The target is ribosome-binding factor A from the Parcubacteria group.

Target sequence: MSHNAERLASFLGREVTEFLLRHAVMPEGAFFSVSRVLLDNALDKAQVFILIFPDKLAHESFTEIKHSEREVRKYIASRLKRHKIPHIKFVLDTTQTKQVRLEKLLENIENN

Starting minibinder sequence: DLERLERELIRIGLAIYSSQRLYMKSPEERRELAETFAEAFVDHVRDEADPGETFDEEELKDRFRRAARRLD

The two are predicted to dock like this:
């Protein structure tokens, strides 16, 4: 990612976090963070990765966050003075959950 | 293995807490956020424990509280 893309990704991460903290309707006990923002080369599309805790609430929480894509883009447009505003796509970050499940599987094999 | 689950929860929770704390308006709001995380950790470990399996709930909360304070 270029320096311009990195700065835009950082900006998007902060603004998305701000919007979701104020407006997202999350199940009680669910928490999130923006773990990564990936922009395409044209800066037209941004994948915003959402890490959610605990895992048992991830699907419900992500559904609520995903409903916000259009409104998040409108919020970004009001704060970012550009002619082209990236389309926002939320992606559920399952990296931590997969790593924990793999570690549990490996432990079972070693204990065999 | 509850001990490994506890370590992973603290690591994941600290990552999320470190992000969200930047948006709290006061030290009081940050402390409330940390308490909410600590309670959620206990609830999650309790849900994952086998019947009859126990753990020190207050010690788990204290571990997170200490870690969260170091971010200040």
């Amino acid at each position: 990612m270029s320096h311009n893309a990195e700065r835009l990704a950082s900006f998007l991460g902060r603004e998305v976090t701000e919007f979701l903290l104020r407006h997202a309707v999350m199940p009680e006990g669910a928490f999130f963070s923006v773990s990564r923002v990936l922009l395409d080369n044209a800066l037209d599309k941004a994948q915003v990765f959402i890490l959610i805790f605990p895992d048992k609430l991830a699907h419900e929480s992500f559904t609520e966050i995903k409903h916000s894509e259009r409104e998040v883009r409108k919020y970004i447009a009001s704060r970012l003075k550009r002619h082209k505003i990236p389309h926002i796509k939320f992606v559920l970050d399952t990296t931590q959950t997969k790593q924990v499940r793999l570690e549990k599987l490996l432990e079972n094999i070693e204990n065999n | 293995d509850l001990e490994r689950l506890e370590r992973e929860l603290i690591r994941i929770g600290l990552a999320i807490y470190s992000s969200q704390r930047l948006y709290m308006k006061s030290p009081e709001e940050r402390r409330e956020l940390a308490e909410t995380f600590a309670e959620a950790f206990v609830d999650h470990v309790r849900d994952e424990a086998d019947p009859g399996e126990t753990f020190d709930e207050e010690e788990l909360k204290d571990r997170f509280r200490r870690a969260a304070r170091r971010l200040d």

All structures and binding outcomes here are computed predictions, not measurements.

What does p.Thr36Arg do on the binder's second helix? It is expected to enhance affinity, and this variant becomes the best design so far. Threonine and arginine both rest against target Phe31. The longer side chain may cover that aromatic ring better, though the contacts alone do not explain the gain.

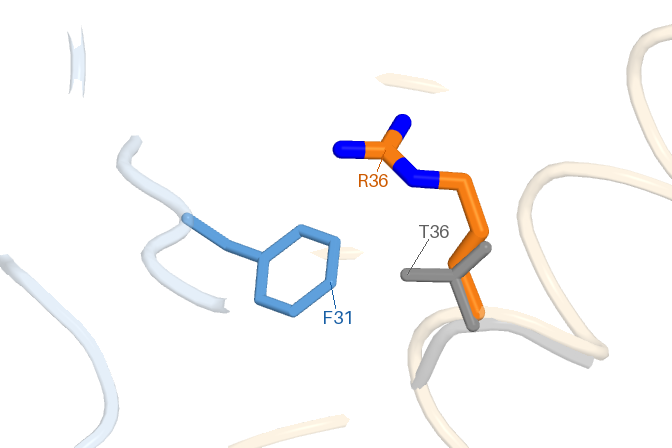
The p.Thr36Arg edit beside target Phe31, with the old side chain in gray, the new one in orange and target residues in blue. In every panel, a dashed line is a polar contact in that particular model; a bond that most other predictions lack is treated as absent in the text.

How does p.Ile12Ala + p.Leu33Val fare? The pair is expected to reduce affinity sharply and is dropped. Binder Ile12, on the first helix, lies against target Phe53 and Gln96, while binder Leu33, on the second, only grazes target Phe31. With both shortened, the binder cannot be placed reliably. Lost hydrophobic contact is a plausible cause, but neither edit can be singled out.

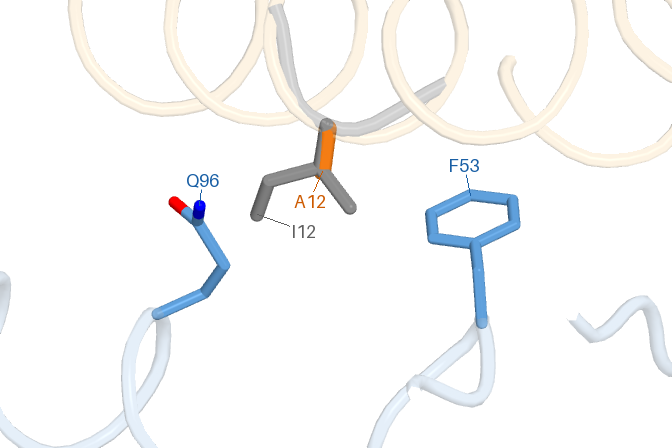
The p.Ile12Ala edit overlaid on the earlier design's pose, near target Phe53 and Gln96.

What happens with p.Tyr23Ala on the first helix? A large reduction in affinity is expected, so tyrosine stays. In the best design so far, its ring leans on Thr17 and Leu21 of a target helix. The alanine variant has no dependable binding pose, probably because a methyl group cannot span that surface.

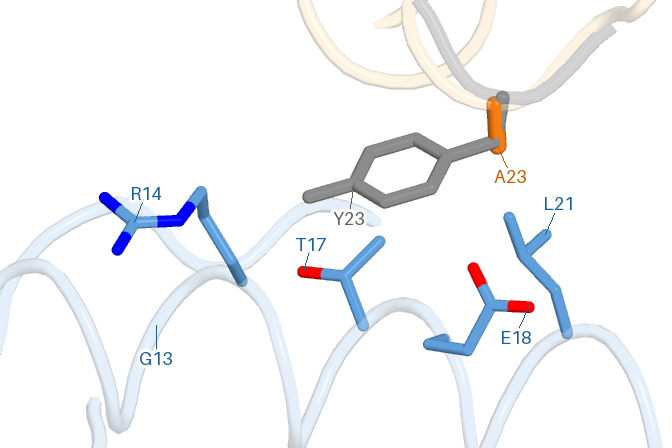
The p.Tyr23Ala edit superimposed on the earlier pose, with target Arg14, Thr17, Glu18 and Leu21.

And p.Arg36Tyr + p.Phe41Ile, both on the second helix? Together they are expected to reduce affinity greatly, and neither is kept. Before the edits, binder Arg36 meets target Phe31 and binder Phe41 meets target Phe53. Afterward, the binder's placement is uncertain. Reshaping the partners of both target rings at once may spoil the fit against the strands that carry them.

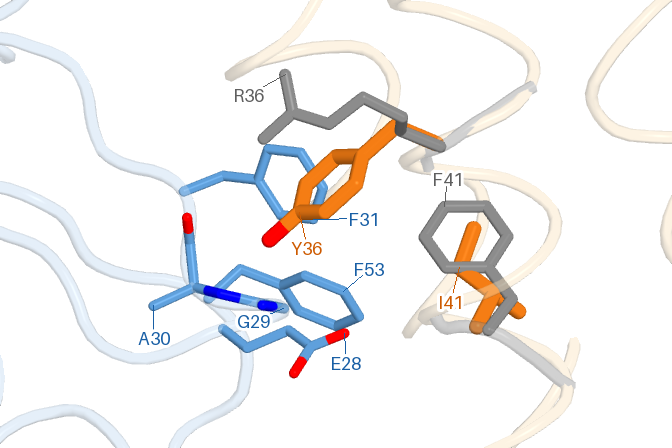
The p.Arg36Tyr + p.Phe41Ile edits overlaid on the earlier pose, around target Phe31 and Phe53.

Does p.Asp47Glu make a difference? Affinity is expected to stay about the same, and aspartate remains. Either acid at this second-helix position forms a salt bridge with target Lys56, whose flexible side chain can presumably adjust to the extra methylene group.

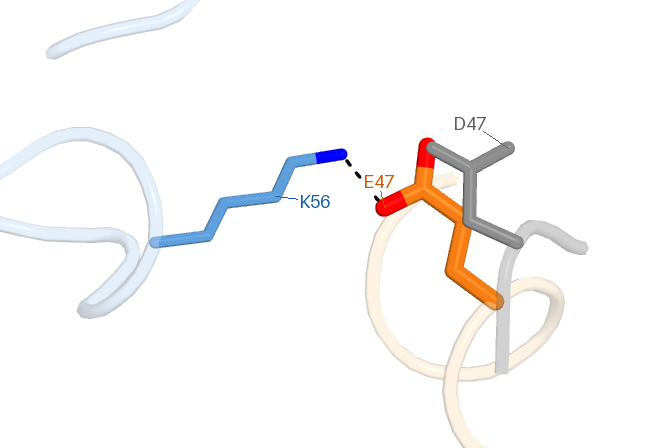
The p.Asp47Glu edit next to target Lys56.

What about a small polar residue, with p.Tyr23Ser? This is expected to reduce affinity and is set aside. Tyrosine covers target Thr17 and Leu21, whereas serine yields no trustworthy pose. Both side chains have a hydroxyl, so the result suggests, as alanine does, that the ring is what the site misses.

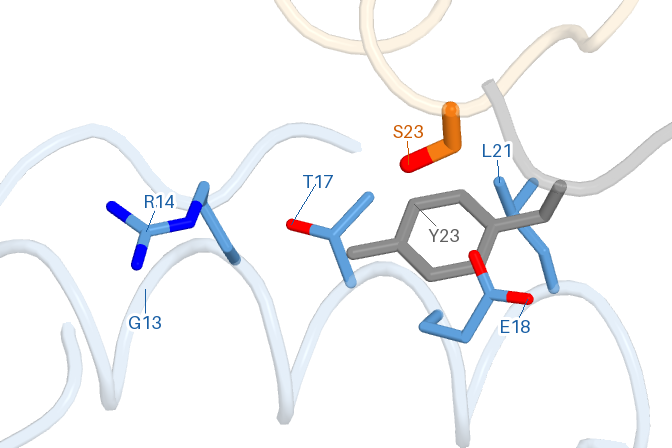
The p.Tyr23Ser edit with target Arg14, Thr17, Glu18 and Leu21.

How does p.Tyr23His compare? It is expected to leave affinity essentially unchanged, so the binder keeps Tyr23. Histidine preserves the contacts with target Thr17 and Leu21, also touches target Arg14 and Glu18, and hydrogen-bonds to that glutamate. Across the residues tried here, a flat ring with a polar group seems to suit this partly greasy, partly charged patch.

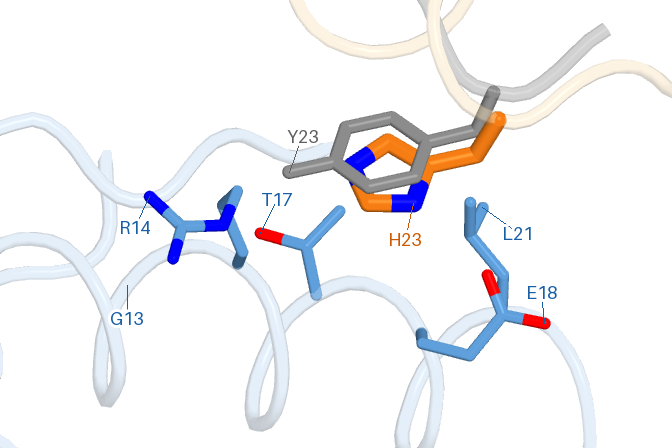
The p.Tyr23His edit among target Arg14, Thr17, Glu18 and Leu21.

What comes of p.Ile12Tyr + p.Phe37Ile, one edit on each helix? The combination is expected to reduce affinity and is not carried forward. Binder Tyr12 trades isoleucine's contact with target Phe53 for target Leu51, and stays against target Gln96, adding a hydrogen bond to its backbone. Binder position 37 still touches target Phe31.

The pose also moves, and binder Ile16 loses target Phe32, Ser33 and Leu51. New contacts from binder Tyr23 and His44 apparently do not compensate.

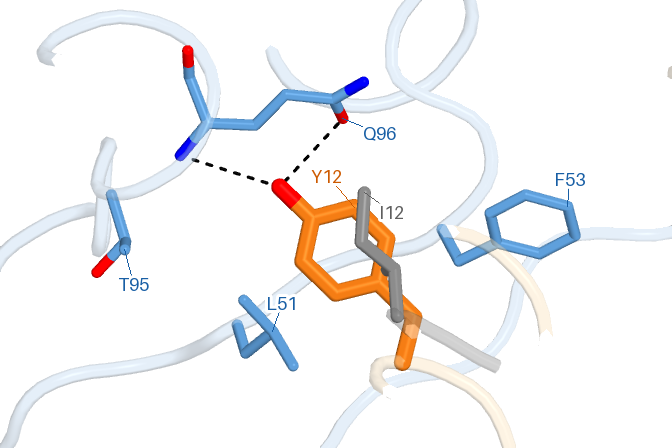
The p.Ile12Tyr edit near target Leu51, Phe53 and Gln96.

What does p.Phe37Ile do alone? It is expected to enhance affinity greatly, giving a new best design so far. Isoleucine sits against target Phe31, as phenylalanine does, but the surroundings change. Binder Tyr23 gains a hydrogen bond to the backbone of target Arg14, binder His44 switches from target Pro54 to Phe53, and binder Ile16 lets go of target Ser33 and Phe53.

The smaller, branched side chain may let the helices settle more comfortably. This also points to binder Tyr12 as the liability in the preceding pair.

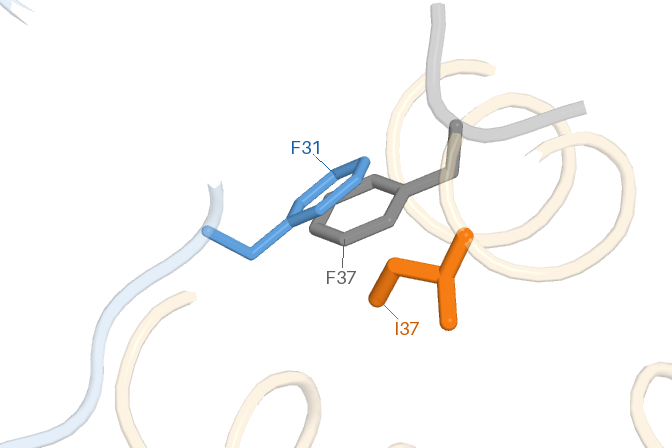
The p.Phe37Ile edit against target Phe31.

Do the charge reversals p.Glu6Lys + p.Glu39Arg matter? No appreciable change in affinity is expected, and both glutamates stay. These positions, one on each binder helix, make no lasting contact with the target before or after, which probably explains their tolerance. A backbone hydrogen bond from binder Asp1 to target Glu107 disappears without evident cost.

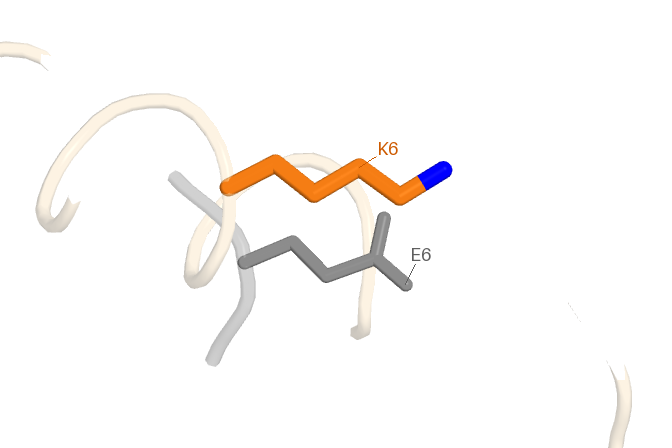
The p.Glu6Lys edit, with no target residue near enough to draw.

Where does p.Asp1Tyr + p.Ile37Met lead? It is expected to reduce affinity substantially and is discarded. In the binder's opening loop, Asp1 touches target Glu107 and bonds to it through its own backbone, despite their like charges. Tyrosine there finds no stable partner. Binder Met37 still reaches target Phe31, while binder Ile16 loses target Leu51. The lost loop contact, methionine's different shape, or both could be responsible.

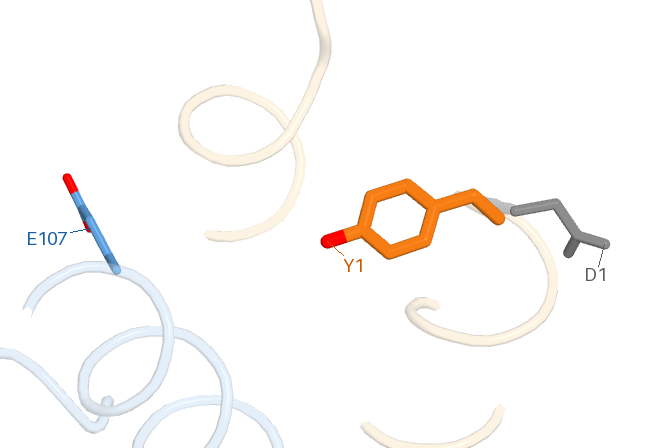
The p.Asp1Tyr edit near target Glu107.

What is the effect of p.Asp1Gly + p.Gln20Asn? Enhanced affinity is expected, and both edits join the best design so far. Binder Gly1 only brushes target Glu107, Asn108 and Asn111. On the first helix, Asn20 retains glutamine's contact with target Leu21 and its hydrogen bond to the backbone of target Phe32.

Binder Arg4 now rests on target Glu107, although binder Glu3 comes near that same acid and binder Ile16 loses target Leu51. Removing aspartate's charge or shortening the amide side chain could help, but the pair does not tell us which.

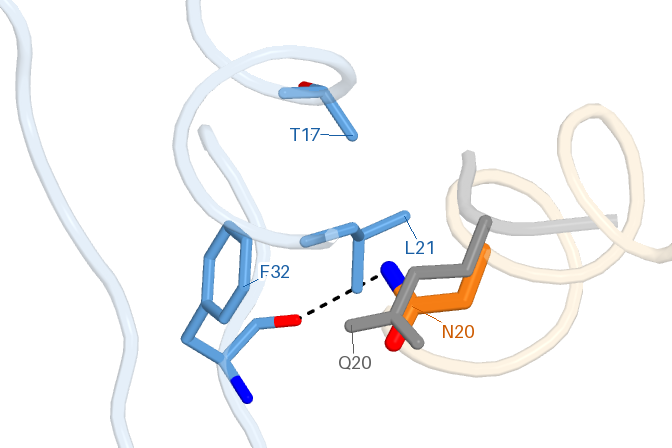
The p.Gln20Asn edit with target Thr17, Leu21 and Phe32.

How about p.Gly1Gln + p.Ala15Arg? This variant is expected to enhance affinity and takes over as the best design so far. The backbone of binder Gln1 hydrogen-bonds to target Asn111. On the first helix, alanine's backbone bond to target Ser33 gives way to arginine's glancing contacts with target Ser33, Ser35, Leu51 and Gln96.

Binder Leu2 gains packing and a backbone hydrogen bond with target Glu107, binder Arg4 reaches target Glu110, and the charge of binder Glu3 no longer crowds target Glu107. A better-seated N-terminus may explain the gain, though neither edit is tested alone.

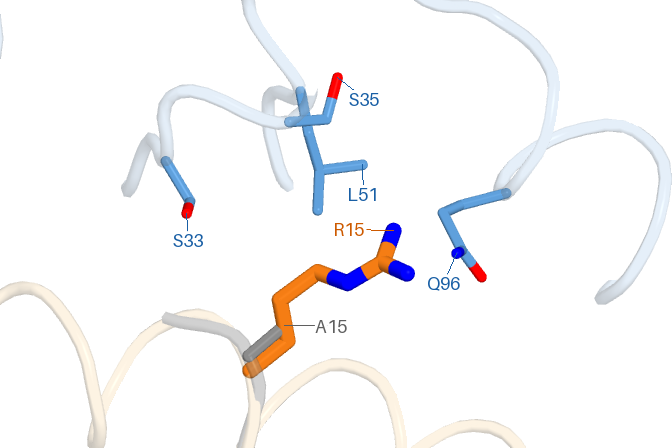
The p.Ala15Arg edit near target Ser33, Ser35, Leu51 and Gln96.

What if p.Ile37Phe restores the starting residue? That is expected to reduce affinity steeply, so isoleucine stays. Phenylalanine still contacts target Phe31, and binder Ile16 and Ala40 even gain contacts nearby. However, binder Gln1 and Glu3 lose their backbone bonds to target Asn111 and Glu107, and binder Leu2 leaves target Lys104. The bulkier ring seems to alter how the whole binder sits.

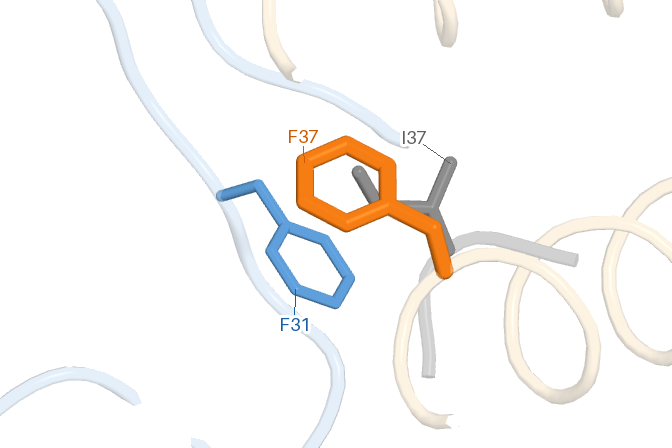
The p.Ile37Phe edit beside target Phe31.

How does the first helix respond to p.Glu3His + p.Leu9Phe? Affinity is expected to fall a long way, and the edits are left behind. Binder His3 lacks glutamate's backbone bond to target Glu107, while binder Phe9 meets target Phe53 just as leucine does. Binder Gln1 and Leu2 also lose their backbone bonds to the target. New contacts, including a salt bridge from binder Arg4 to target Glu107, appear unable to offset the loosened N-terminus.

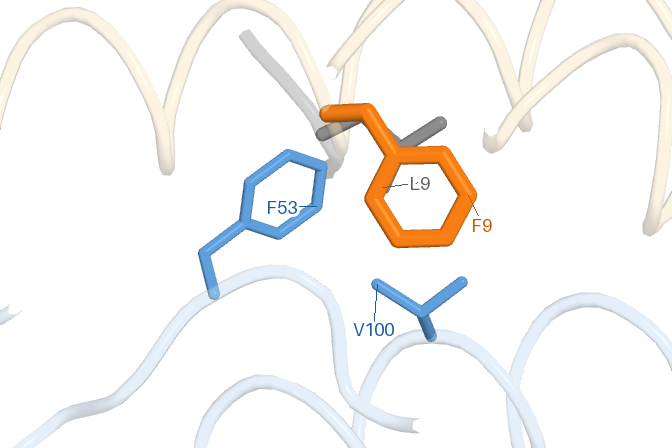
The p.Leu9Phe edit with target Phe53 and Val100.

What follows from p.Arg11Glu + p.Asp47Ser? The pair is expected to reduce affinity and is not adopted. Binder position 11, on the first helix, has no consistent target partner either way, but neutral Ser47 gives up the salt bridge to target Lys56. Binder Gln1 and Leu2 also lose their hold on target Asn111 and Glu107, while binder Leu5 gains target Val100. The missing charge pair is a reasonable suspect, though its effect is not isolated.

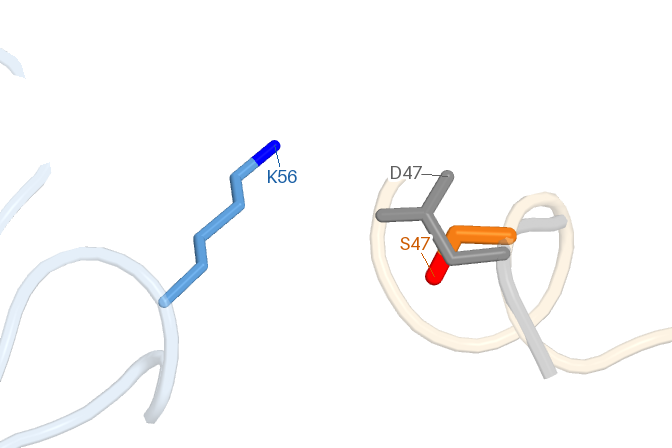
The p.Asp47Ser edit next to target Lys56.

The best design overall carries p.Asp1Gln + p.Ala15Arg + p.Gln20Asn + p.Thr36Arg + p.Phe37Ile, which together are expected to enhance affinity greatly over the start.

Its sequence is: QLERLERELIRIGLRIYSSNRLYMKSPEERRELAERIAEAFVDHVRDEADPGETFDEEELKDRFRRAARRLD

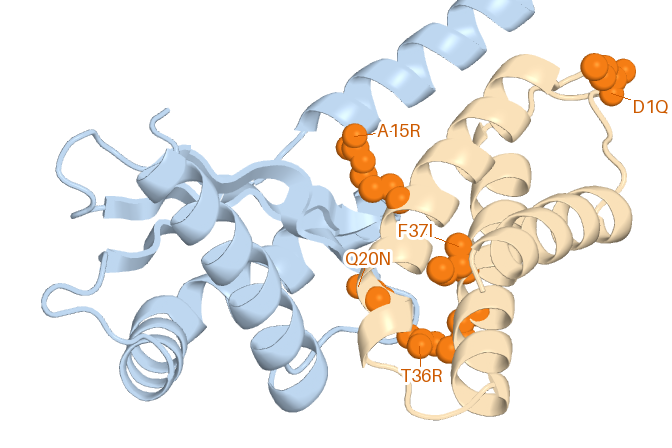
The whole final complex, with the target in pale blue, the binder in pale orange and side chains that differ from the start as orange spheres.

The predictions favor a binder that covers target Phe31 and Phe53 with carefully sized hydrophobic side chains. The clearest preference is for isoleucine over phenylalanine at binder position 37, with arginine also preferred to threonine at 36, both facing target Phe31. Binder Leu9, Ile12, Ile16, Leu33 and Phe41 fill out this surface, though none is tested alone. Beside it, binder position 23 calls for a ring, either tyrosine or histidine, and an amide at 20 bonds to the backbone of target Phe32.

Around that center, the favored design keeps an acid at binder position 47 for target Lys56. Its N-terminal backbone bonds to target Glu107 and Asn111, and its Arg4 pairs with target Glu103 and Glu110. The predictions argue against small residues at binder position 23, phenylalanine at 37 and tyrosine at 12. More tentatively, the paired edits warn against trimming the hydrophobic side chains at 12, 33 and 41, removing the acid at 47, or unseating the N-terminus.